Q: The target is a VRR-NUC domain-containing protein from Paracoccaceae.

Target sequence: MKERTIQNKILIALSKEYAGRSIWWTNDTGVAKSMDGKRTISFGLKGSPDILGCLGGRFIGIEVKTESGKQREAQAKFQKAFERAGGVYIIARSVEDALSAVRTIASA

Starting nanobody, numbered sequentially: DVQLVESGGGLVQPGGSLRLSCAASGRSISDYAMGWFRQAPGKEREFVVAINNNGDTDDAVSLEGRFTISRDNAKNTVYLQINSLRPEDTAVYYCASTLITSARGAFREELYHYWGQGTLVTVSS

Predicted complex (target, then binder):
């Protein structure tokens, strides 16, 4: 299953299960060319997770990976900073990963 | 789902050392934060040490660094090295895992999804 498809399914599932007490969105990061093609433009925070959300006042980041994907150094650096700031970080390879982790956070 | 099985417990003398193992199956531990907890007779289960997916560790201050966690993702196994054993270290030791990867806050047992059955360590008085 492609990474983007997993991201969308996670977003839908979390928004449905926690309707009325959460907000979730996809967090896009990347590199693009300027309109004239002469410059490289970076957007978003490098290494930040694919999904961000707020549930019961908790800021949650979800890094989505395919079966063989490994965490990159920029992602590990962001994770450490995010957690130091009080955020909750999750690495998910499936919708079930994300749901089980968020359910634990919601009940804790 | 991951299944966790602890081993390596037994009877040891004070001042001795012991290495506990936690073998995981069903899924790679590479995505998990892993923790060790213990429960002495008649007491609540307490946090010992944890290691996140990136190798950062957090340990209970009261244990004075005598407990060291390590992970071997290739063997799908987590270890607990216990040094300078004392009679008060007598407890059932539990391995646990969570998809919540923060080492900070890892002392809270309610954040762990999967638990082993435990292995008994007895330190002679």

All structures and outcomes here are computed predictions, not measurements.

How does S30F+S102D+A103L compare with the starting binder?

A: It is predicted to bind far worse, with no reliable pose. Binder S102 originally rests against target E83 and hydrogen-bonds to it through the backbone. Aspartate may repel that glutamate, though either bulkier companion could also contribute.

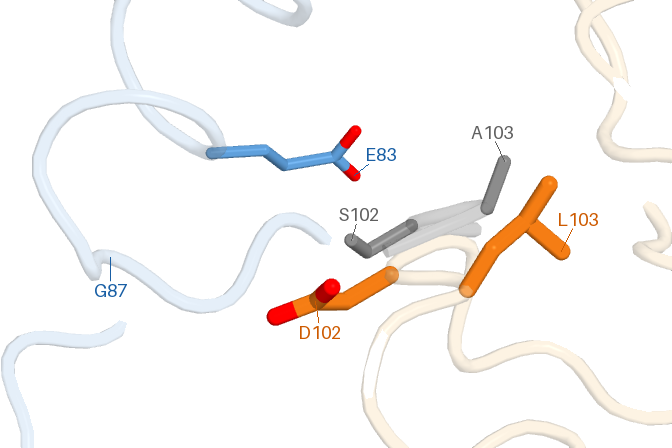
S102D+A103L near target E83 and G87, with old side chains gray, new ones orange and target residues blue. Each close-up shows one of several predicted models, with close polar atoms joined by dashes; the text follows the consensus of the predictions, so the two can differ.

Q: Does D31T+N54L+S102K damage binding?

A: No, predicted binding improves, and this becomes the working design. Binder N54 only grazes the target, whereas leucine lies against target A76, Q79 and K80, plausibly suiting their nonpolar portions. Binder T31 trades a salt bridge with target R93 for a hydrogen bond and adds packing against I91, while binder K102 mostly loses contact with target E83. No single change can be credited.

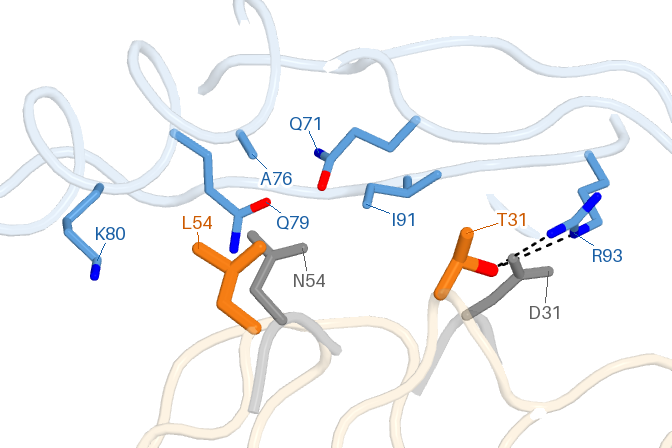
N54L+D31T with target Q71, A76, Q79, K80, I91 and R93.

Q: What does L54N+I100V do to affinity?

A: It sharply reduces predicted affinity, leaving no dependable pose. Binder L54 covers one target helix and I100 meets another at T104 and I105, so weakening both hydrophobic contacts may be too much.

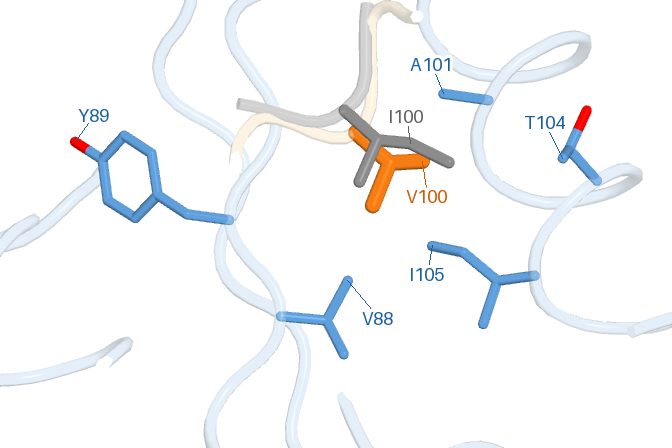
I100V with target V88, Y89, A101, T104 and I105.

Q: Does T31D+A103V compromise binding relative to the working design?

A: Yes, modelled binding weakens. Binder D31 regains its salt bridge to target R93 but loses packing against I91, and binder R27 loses a salt bridge to target E67 and sits near the like-charged R93. Binder position 103 makes no lasting contact either way.

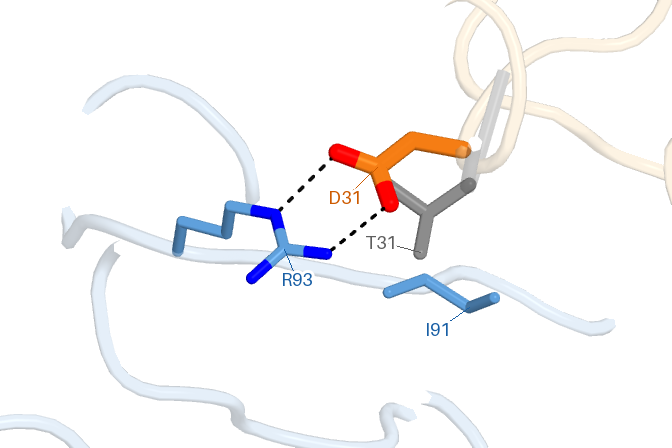
T31D beside target I91 and R93.

Q: Does D56Y+I100Y+L111Q raise, lower or preserve binding?

A: It lowers predicted binding greatly, and the binder cannot be placed with confidence. Binder D56 and L111 only skim the target, so the likelier problem is fitting tyrosine where binder I100 meets target T104 and I105.

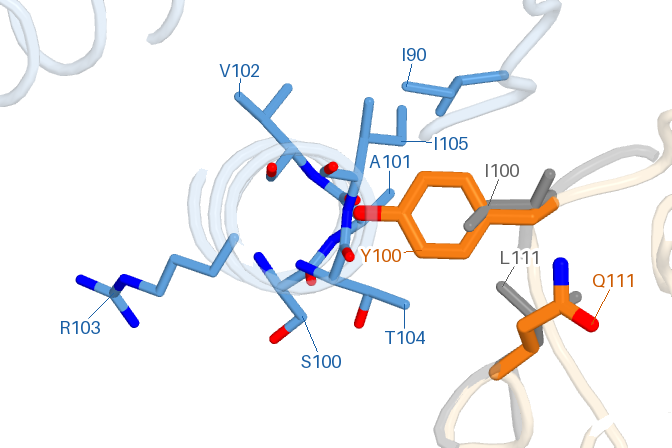
I100Y+L111Q overlaid on the working design's pose, near target I90 and S100 through I105.

Q: How does L54N+L99P+A106L compare with the working design?

A: It is predicted to bind worse. Binder P99 keeps leucine's contact with target D97 and adds a backbone hydrogen bond to I91, while binder position 106 stays unengaged. However, binder N54 packs against only target K80, and binder I100 loses target I105. These losses may outweigh the gains.

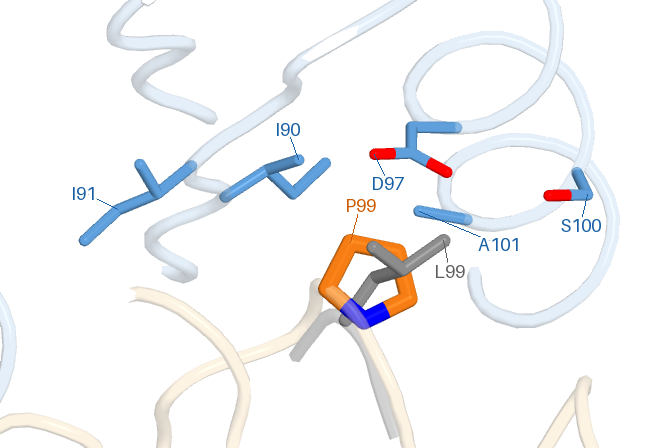
L99P with target I90, I91, D97, S100 and A101.

Q: Does D56Y+T101R damage binding?

A: Yes, predicted binding suffers badly, and no convincing pose emerges. Binder T101 hydrogen-bonds to target Q79, E83 and the Y89 backbone, and rests against I91. Arginine probably cannot fit this snug polar site, although D56Y may share the blame.

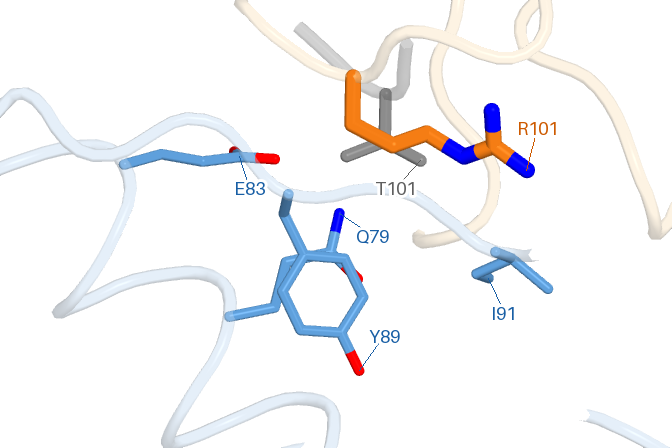
T101R with target Q79, E83, Y89 and I91.

Q: What does T31D+Y32L+H113L do to affinity?

A: It leaves predicted affinity about the same, so the working design stays. Binder D31 forms a salt bridge with target R93, this time retaining I91, and binder position 32 makes no steady contact. Binder L113 loses histidine's hydrogen bond to target T104, while binder N52 gains one to target E83. Gains and losses may cancel.

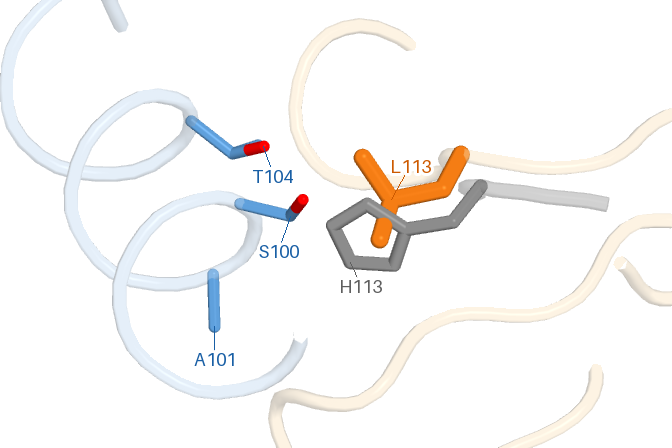
H113L beside target S100, A101 and T104.

Q: Does R27L+S30D+T31S compromise binding?

A: Yes, this variant is expected to bind more weakly. Leucine removes binder R27's salt bridges to target E67 and D97. Binder D30 gains bridges to target K70 and R93, apparently without compensating, while binder S31 keeps threonine's contacts.

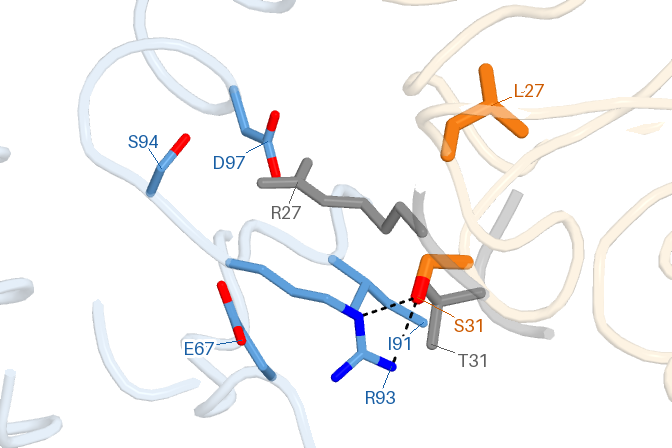
T31S+R27L with target E67, I91, R93, S94 and D97.

Q: Does I100V+K102Q raise, lower or preserve binding?

A: It lowers computed binding. The smaller binder V100 touches target A101 and I105 instead of T104 and I105, and binder T101 loses its packing against target I91. Binder Q102 gains a backbone hydrogen bond to target E83, but the loop may fit less closely overall.

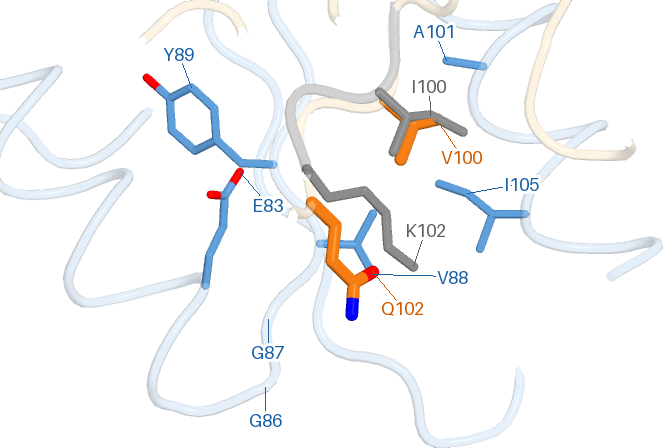
I100V+K102Q near target E83, V88, Y89, A101 and I105.

Q: How does R27K+N53T+L111R compare with the working design?

A: It is predicted to bind far worse, without a trustworthy pose. Lysine may not reproduce binder R27's bridges to target E67 and D97, and threonine may miss binder N53's hydrogen bonds to target Q71 and Q79. Binder L111 has little contact to lose, but the cause remains unresolved.

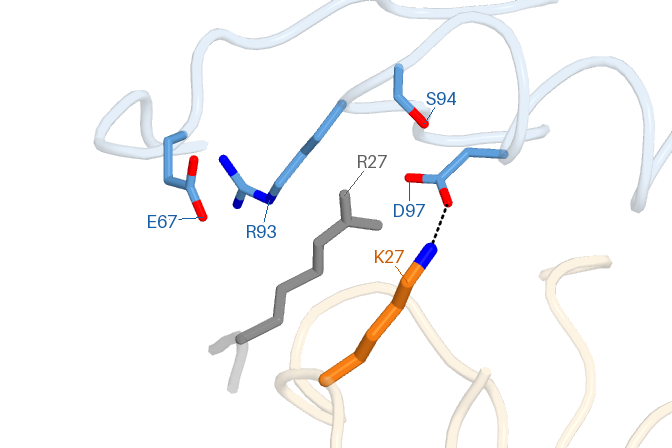
R27K with target E67, R93, S94 and D97.

Q: Does L99P+E110L damage binding?

A: No, predicted binding improves, and both changes join the working design. Binder P99 again keeps contact with target D97 and adds the backbone bond to I91, perhaps because its ring holds the carbonyl in position. Binder L110 settles against target T104, which glutamate only brushes. Binder R27 and S30 also gain hydrogen bonds to target S94 and R93, respectively.

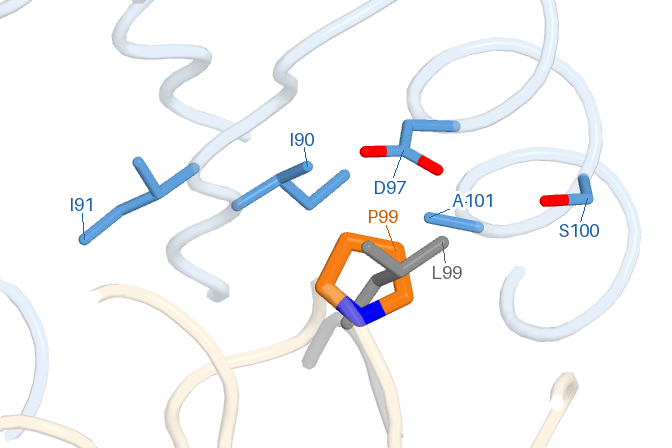
L99P beside target I90, I91, D97, S100 and A101.

Q: What does N52I+I100H do to affinity?

A: It cuts predicted affinity severely, leaving the pose uncertain. Binder N52 only grazes target Q79, but binder I100 now nestles against target A101 and T104. A polar histidine ring probably suits that site poorly.

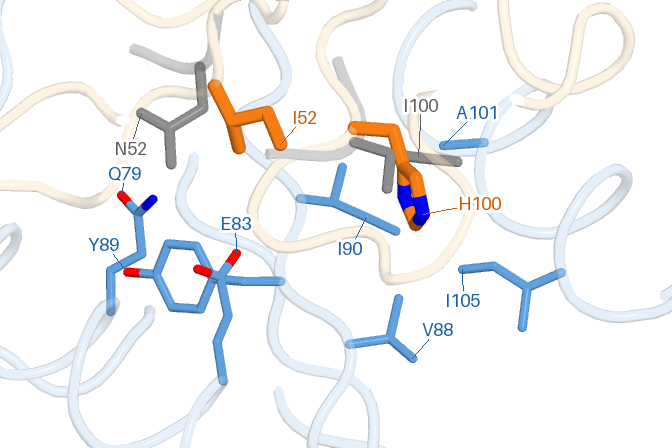
I100H+N52I overlaid on the working design's pose, near target Q79, E83, I90, A101 and I105.

Q: Does Y32R+T101W compromise binding?

A: Yes, modelled binding falls steeply, with no credible pose. Binder Y32 by now lies against target R93 and hydrogen-bonds to D97. Arginine there could repel target R93, while tryptophan probably overfills binder T101's polar site.

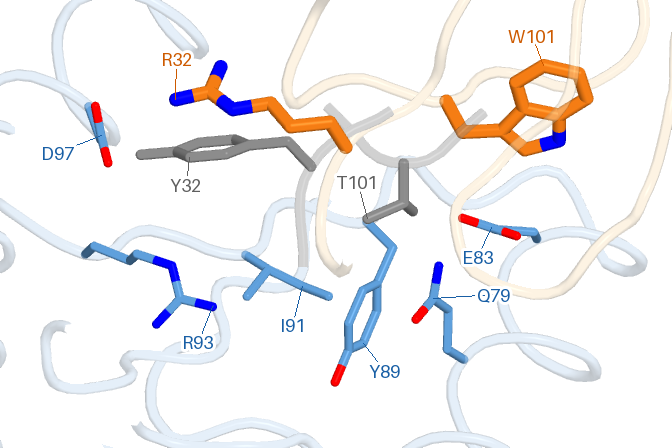
T101W+Y32R with target Q79, E83, Y89, I91, R93 and D97.

Q: Does S30W+T101S raise, lower or preserve binding?

A: It lowers predicted binding. Binder S101 keeps most of threonine's hydrogen bonds but loses packing against target Q79, Y89 and I91, suggesting that the methyl group matters. Binder W30 also swaps a hydrogen bond to target R93 for contact with K65, G69, K70 and Q71, and binder R27 loses target E67 and S94.

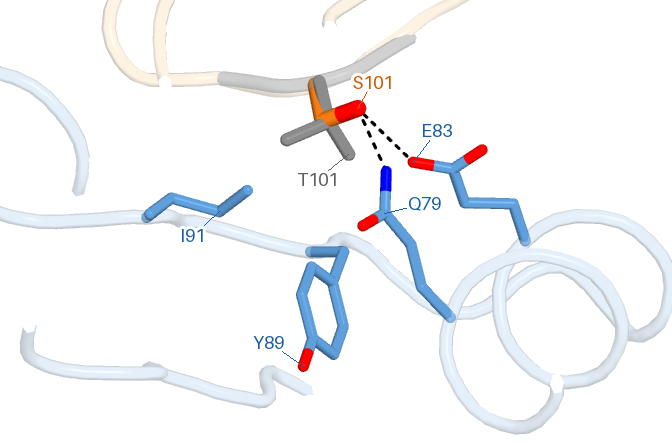
T101S with target Q79, E83, Y89 and I91.

Q: How does S30D+F107Y+H113L compare with the working design?

A: It is predicted to bind better, and all three changes are kept. Binder D30 replaces a hydrogen bond to target R93 with salt bridges to K70 and R93. Binder position 107 stays unengaged, and binder L113 touches target S100 but loses histidine's hydrogen bonds to S100 and T104. Charge pairing is the likeliest benefit, though no variant isolates it.

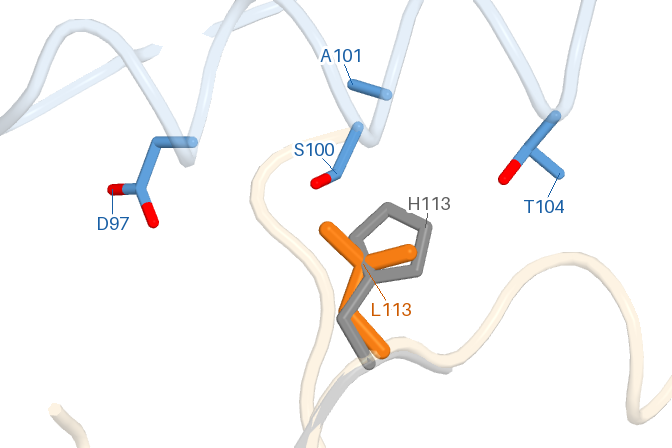
H113L with target D97, S100, A101 and T104.

Q: Which design is best overall?

A: The one carrying S30D+D31T+N54L+L99P+S102K+F107Y+E110L+H113L, which is predicted to bind far better than the start, with a confidently modelled interface.

Final sequence: DVQLVESGGGLVQPGGSLRLSCAASGRSIDTYAMGWFRQAPGKEREFVVAINNLGDTDDAVSLEGRFTISRDNAKNTVYLQINSLRPEDTAVYYCASTPITKARGAYRELLYLYWGQGTLVTVSS

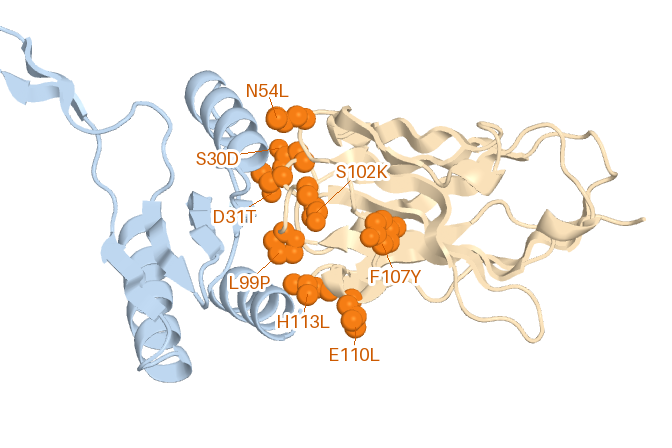
The final complex, with the target pale blue, the binder pale orange and changed side chains as orange spheres.

Q: What does this target want from a binder?

A: The predictions favor a closely fitted CDR3. Binder P99 and T101 pair with the target backbone at I91 and Y89, threonine's hydroxyl suits target Q79 and E83, and the aliphatic binder I100 meets target A101, T104 and I105.

In CDR2, they favor an amide at 53 for target Q71 and Q79, and leucine at 54 against the target helix. In CDR1, they favor arginine at 27 and tyrosine at 32 for target D97, aspartate at 30 for target K70 and R93, and threonine at 31 against target I91.

They disfavor bulky or smaller replacements at binder 100 and 101, losing binder R27 or L54, and possibly an acidic residue beside target E83. Each preference is inferred from changes made in combination.